A surface that mixes oily side chains with charged ones sets a binder two problems at once: covering the nonpolar atoms, and leaving the polar ones with a partner or access to water. The site here, on a DUF3850 domain-containing protein from Providencia, is such a surface, built from strands, short helices and loops. Every structure and binding effect below is inferred by computation, not observed in an experiment.

The target sequence is: MAKHLLKIKPEYFEKILRKEKRAEFRHNDRNFLCTDILILQEIKLTCGSRQGGEYTGREITCVITDVTKVNDVYAELAHLPEFVMLSFLVVERRL

The starting design, a 65-residue helical minibinder, is: MNINYSEDEVAMLILRIVKRTVKAVKKDGTISEKERRRLRPGIKFLEAFGFTKEKEYVEEFLAKL

Edits are always to the binder. Each mutant is made from and compared with the current lead, initially the starting design.

Q: What do E7V and I14K do to binding?

A: Decline, and a large predicted one. In helix 1, E7 forms a salt bridge with target K21, while I14 nestles against target F25, V70 and Y74. The mutant has no reliable placement. Burying lysine among oily groups is plausibly costly, though losing the glutamate may matter too.

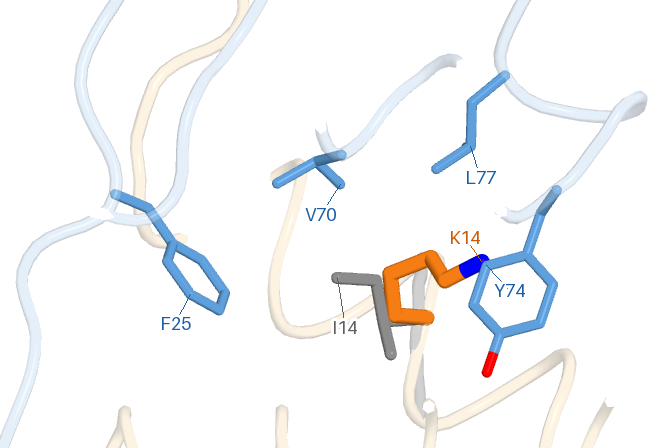
I14K overlaid on the earlier pose near target F25, V70, Y74 and L77, with the old side chain gray, the new one orange and target residues blue. In every panel, a dashed line is a polar contact in that particular model; the description keeps to bonds found in a majority of the models.

Q: Is binding worse or better with D8T and G42W?

A: Much worse, by prediction. D8 in helix 1 pairs with target K9 and hydrogen-bonds to target Y12. G42 in helix 2 hydrogen-bonds through its backbone to target Y74. No dependable pose remains, perhaps because tryptophan cannot fit where glycine allows such a close approach.

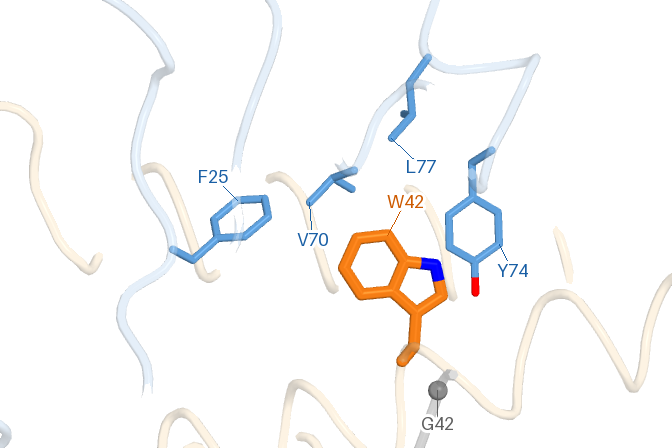
G42W near target F25, V70, Y74 and L77.

Q: What's the verdict on D8Q and V18A?

A: Unfavourable, with weaker predicted binding. Neutral glutamine gives up the links to target K9 and Y12, and alanine at 18, in helix 1, loses a glancing contact with target Y74. Binder E7 also loses its salt bridge, so the cost may be shared.

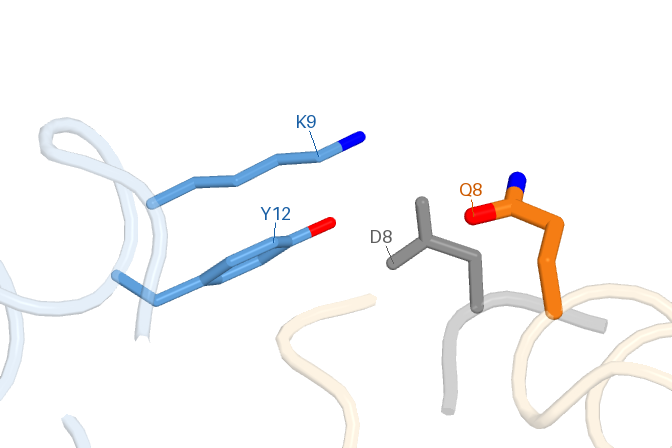
D8Q beside target K9 and Y12.

Q: What verdict sums up F45V and A48E?

A: Decline, as modelled. F45 in helix 2 spans target F25, T68, V70, V73, Y74 and M85, but valine reaches only F25 and M85. Nearby, E48 gains a hydrogen bond to target S87 while losing alanine's contacts with target A23 and M85. Reduced nonpolar coverage is a likely cause.

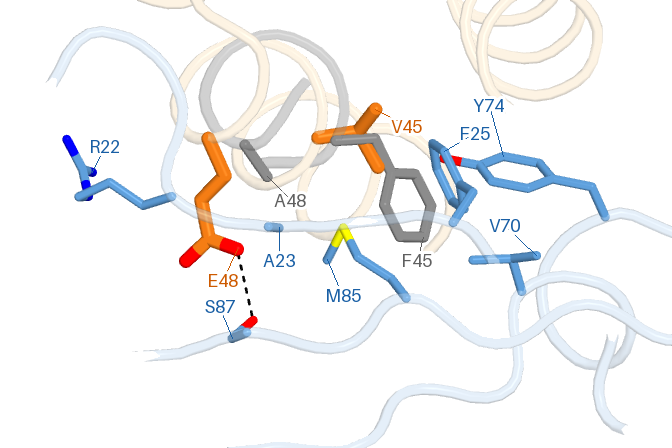
A48E and F45V among target R22, A23, F25, V70, Y74, M85 and S87.

Q: Do I17L and F45M make binding worse or better?

A: Neither; predicted binding is about the same. Leucine at 17, in helix 1, keeps isoleucine's contacts with target Y74, E76 and L77. Methionine at 45 still reaches target V70, V73 and M85, suggesting that a long, flexible nonpolar chain can replace the ring. The lead stays.

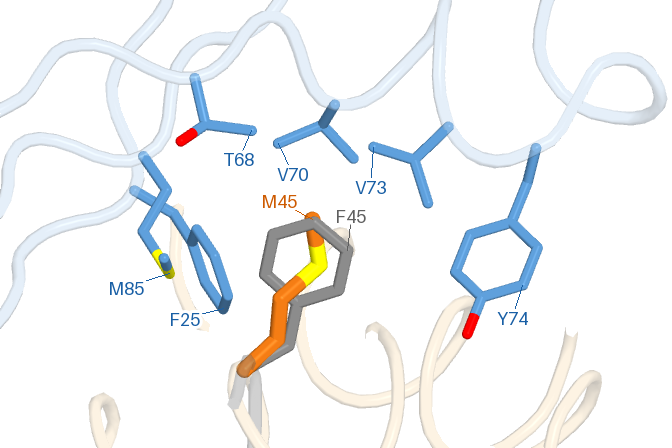
F45M with target F25, T68, V70, V73, Y74 and M85.

Q: What's the verdict on R38L and G50Y?

A: Unfavourable in the model. Leucine at 38, in helix 2, stays against target Y74 but cannot form arginine's salt bridge with target E76, which binder R20 picks up. In the following loop, Y50 trades glycine's backbone hydrogen bond to target K15 for side-chain contact with target Y12, K15 and K21. Either change could be responsible.

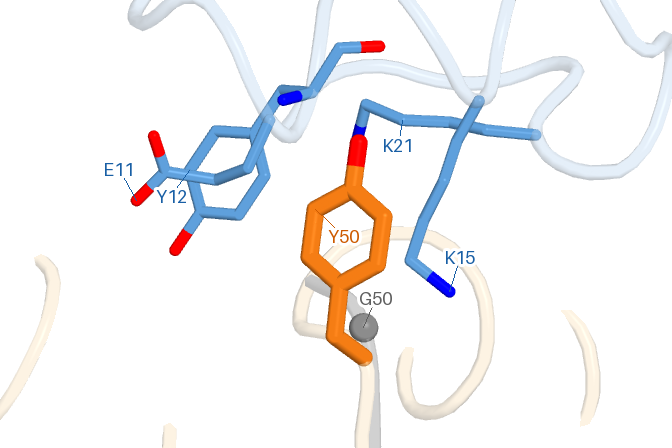
G50Y near target E11, Y12, K15 and K21, with the old binder overlaid on the new pose.

Q: Describe the effect of I17V and V18M.

A: Decline, the calculation says. The shorter valine keeps target Y74 and E76 but no longer reaches target L77, and methionine at 18 still only grazes Y74. The helix may thus lose coverage without gaining any in return.

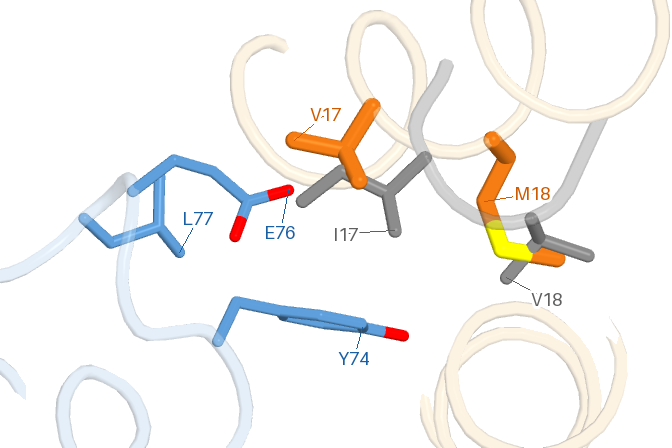
I17V and V18M beside target Y74, E76 and L77.

Q: Is binding worse or better with F45A and F49D?

A: It is predicted to be worse. Alanine merely brushes target F25 and M85, leaving most of phenylalanine's patch uncovered. At the end of helix 2, D49 keeps target F25, loses target Y12 and pairs with target K21. That salt bridge apparently cannot make up for the lost nonpolar contact.

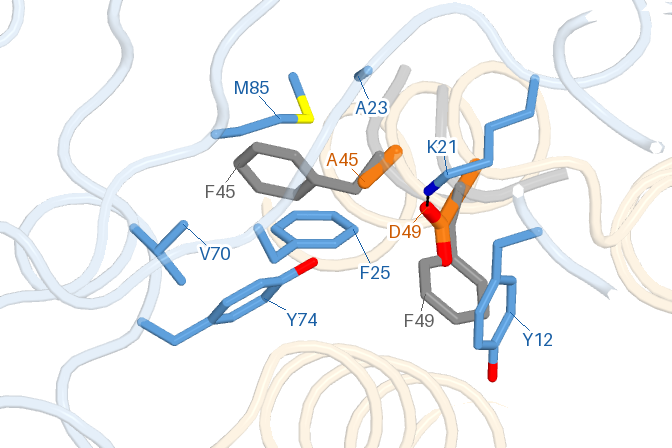
F45A and F49D among target Y12, K21, A23, F25, V70, Y74 and M85.

Q: What's the verdict on K19R and P41L?

A: Strongly favourable, with much better predicted binding. Position 19 in helix 1 has no lasting target contact either way. In helix 2, P41 touches only target V73, whereas leucine also reaches target T68, V70, Y74 and M85. The pose shifts, and binder E7 leaves target K21 to hydrogen-bond with the backbone of target H27. Leucine's burial, perhaps with a steadier helix once proline is gone, is the likely explanation, although it is not tested alone. This becomes the current lead.

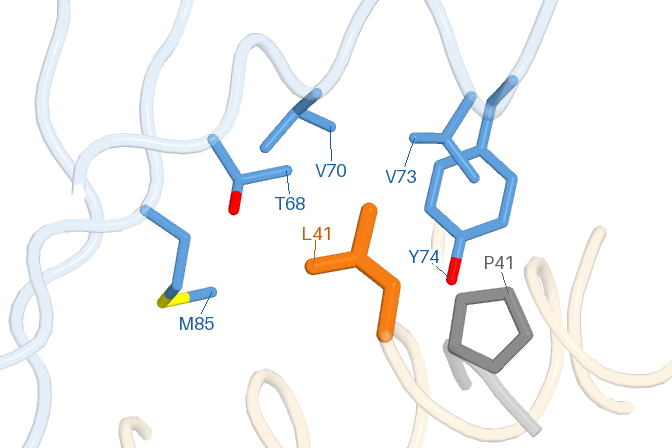
P41L against target T68, V70, V73, Y74 and M85.

Q: What follows from E7Q and V10I?

A: Decline, predicted to be steep. Glutamine loses glutamate's contacts with target R26, H27 and F83, bonding to the backbone of target F25 instead. In helix 1, isoleucine at 10 meets target F25 and F83 just as valine does. The lost charge or the extra bulk may unsettle this end of the helix.

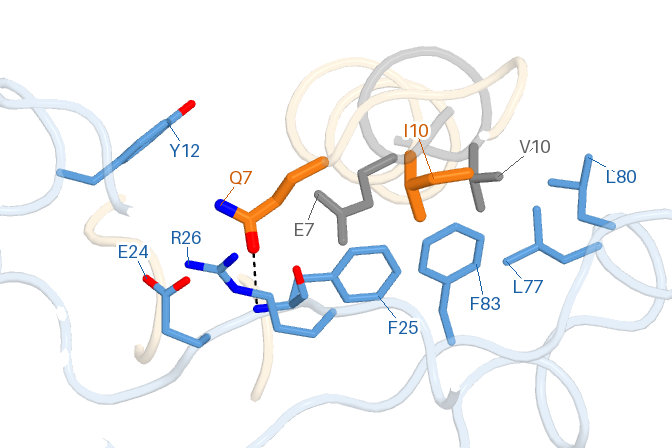
E7Q and V10I near target Y12, E24, F25, R26, L77, L80 and F83.

Q: Is binding worse or better with D8E and E54D?

A: Better, as computed. In the current lead, D8 no longer holds any target residue, and the longer glutamate restores the salt bridge to target K9. Position 54, in helix 3, has no stable target contact before or after. Extra reach may help, but the edits are not separated. Both enter the current lead.

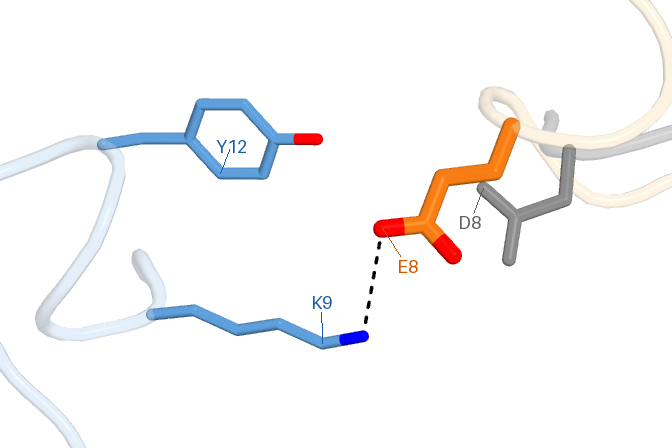
D8E beside target K9 and Y12.

Q: What's the verdict on M1L and G42M?

A: Very unfavourable, with no trustworthy pose predicted. M1, in the opening loop, has no persistent target contact, whereas G42 lies right against target Y74. Suspicion falls on crowding at 42, as with tryptophan.

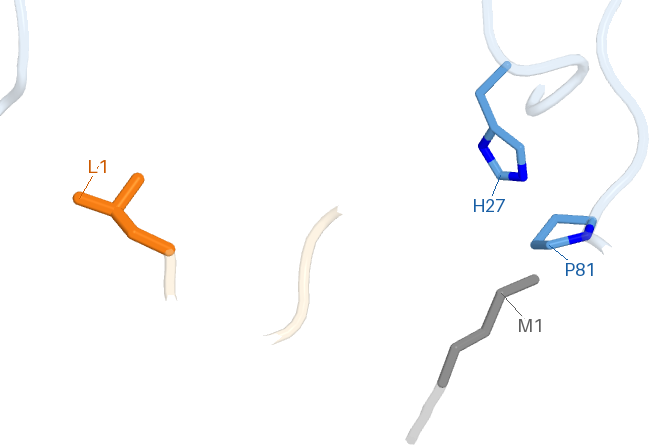
M1L overlaid on the earlier pose near target H27 and P81.

Q: Which word describes the effect of V10L and E47Y?

A: Decline, a large one in the model. Leucine adds target L77 to valine's contacts, but binder E7 slips away from target H27 and F83 toward the like charge of target E24. In helix 2, tyrosine at 47 replaces glutamate's salt bridge to target R22 with hydrogen bonding and packing. Crowding at 10 and the lost charge pair are both plausible causes.

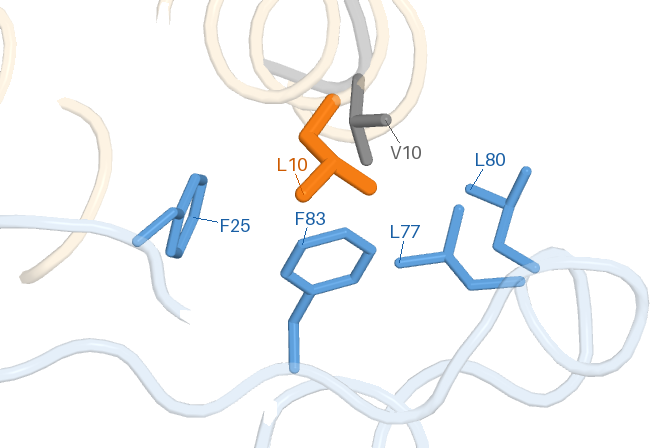
V10L near target F25, L77, L80 and F83, with the old binder overlaid on the new pose.

Q: Are E9Q and A48S worse or better for binding?

A: Neither; the prediction hardly moves. Binder position 9, in helix 1, makes no regular target contact. Serine at 48 keeps alanine's backbone bond to target K21 and adds hydrogen bonds to K21 and the backbone of target A23. These may only repay the cost of shedding water, and the lead is unchanged.

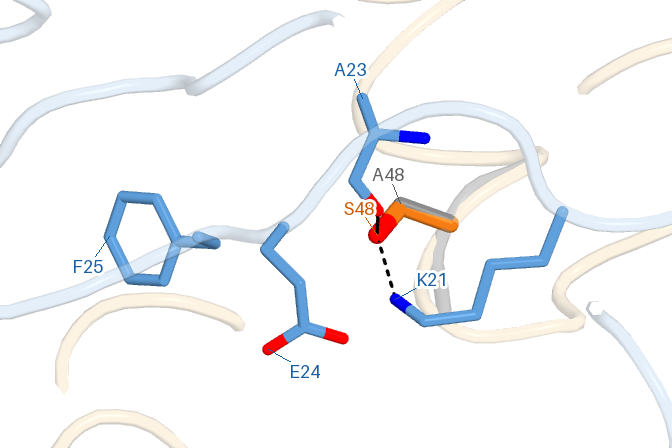
A48S beside target K21, A23, E24 and F25.

Q: What's the verdict on R38H and K44N?

A: Unfavourable, with far weaker predicted binding. Histidine stays against target Y74 but loses the salt bridge to target E76. In helix 2, asparagine at 44 touches target M85 but lacks lysine's hydrogen bond to target S87. The pose shifts, possibly because both shorter side chains miss their polar partners.

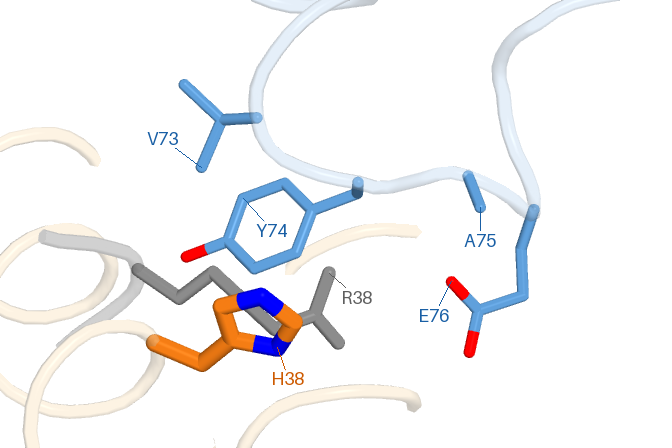
R38H near target V73, Y74, A75 and E76.

Q: What effect do E8R and K44Q have?

A: None, or nearly none, is predicted. Glutamine keeps the hydrogen bond to target S87 and rests against target M85, so reach may matter more than charge at 44. Arginine at 8 loses the salt bridge to target K9, which casts doubt on that bridge's importance. The lead stays.

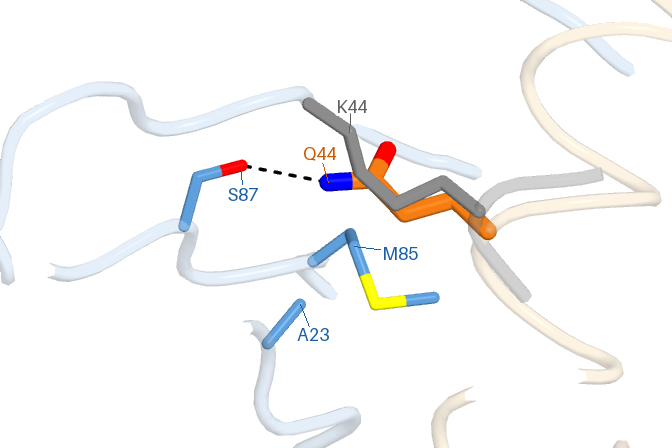
K44Q with target A23, M85 and S87.

Q: Is binding worse or better with R38P and F49M?

A: Far worse, computationally. Proline drops the salt bridge to target E76 and may distort helix 2; binder L41 loses target T68, and binder K44 loses target S87. Methionine at 49 only skims target Y12 and F25, where phenylalanine sits firmly. The blame cannot be divided.

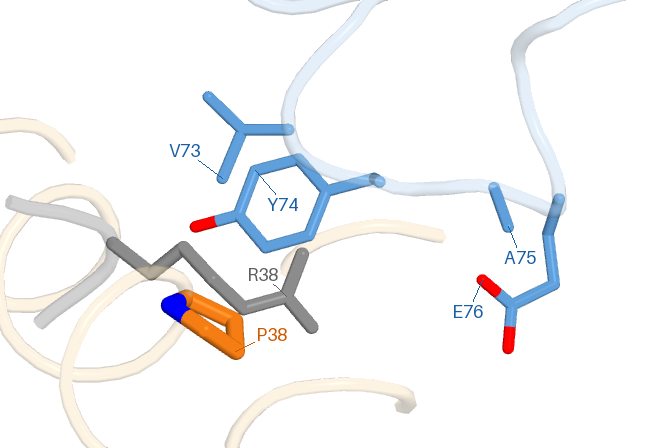
R38P near target V73, Y74, A75 and E76.

Q: What's the verdict on R38Y and G42Y?

A: Sharply unfavourable in prediction, with no credible pose. Both original residues meet target Y74, and two added rings may well overcrowd that spot. Tyrosine also cannot supply arginine's charge to target E76.

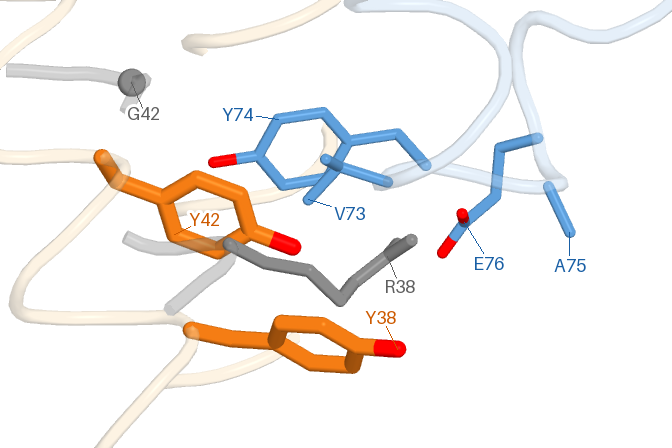
R38Y and G42Y near target V73, Y74, A75 and E76.

Q: Describe the consequence of V18I and F49Q.

A: Improvement, as predicted. Isoleucine, like valine, only grazes target Y74. Glutamine keeps target F25 but lets go of target Y12, while binder A48 gains contact with target A23. The contacts do not clearly explain the gain. Both edits join the current lead.

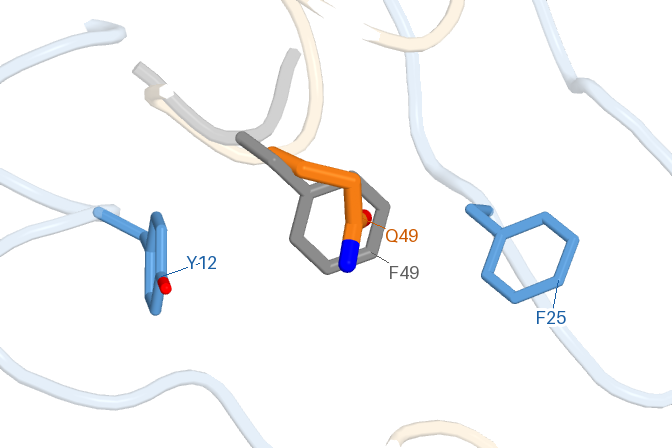
F49Q beside target Y12 and F25.

The best design overall carries D8E, V18I, K19R, P41L, F49Q and E54D. Its interface is confidently modelled, and its predicted binding is far better than the starting design's.

Its sequence is: MNINYSEEEVAMLILRIIRRTVKAVKKDGTISEKERRRLRLGIKFLEAQGFTKDKEYVEEFLAKL

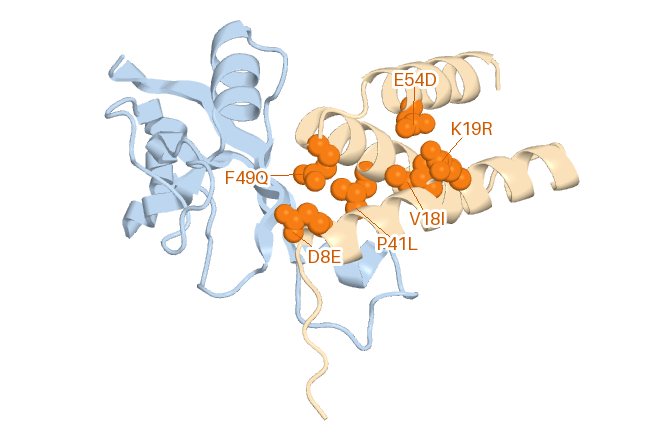
The final complex, with the target pale blue, the binder pale orange and side chains that differ from the start as orange spheres.

The predictions favor a binder that covers the target's nonpolar patch around F25, V70, V73, Y74, L77 and M85. On the binder, that means valine at 10, isoleucine at 14, isoleucine or leucine at 17, leucine at 41 and a large nonpolar residue at 45. Glycine at 42 appears to leave the room needed beside target Y74.

At the rim, they favor binder E7 near the backbone of target H27, R38 paired with target E76, E47 paired with target R22, and lysine or glutamine at 44 reaching target S87. Alanine or serine serves at 48, and 49 need not be aromatic. They disfavor charge at 14, bulk at 10 or 42, small residues at 17 or 45, and replacing R38. Since every mutant pairs two edits, these preferences remain inferences, firmest where several mutants agree.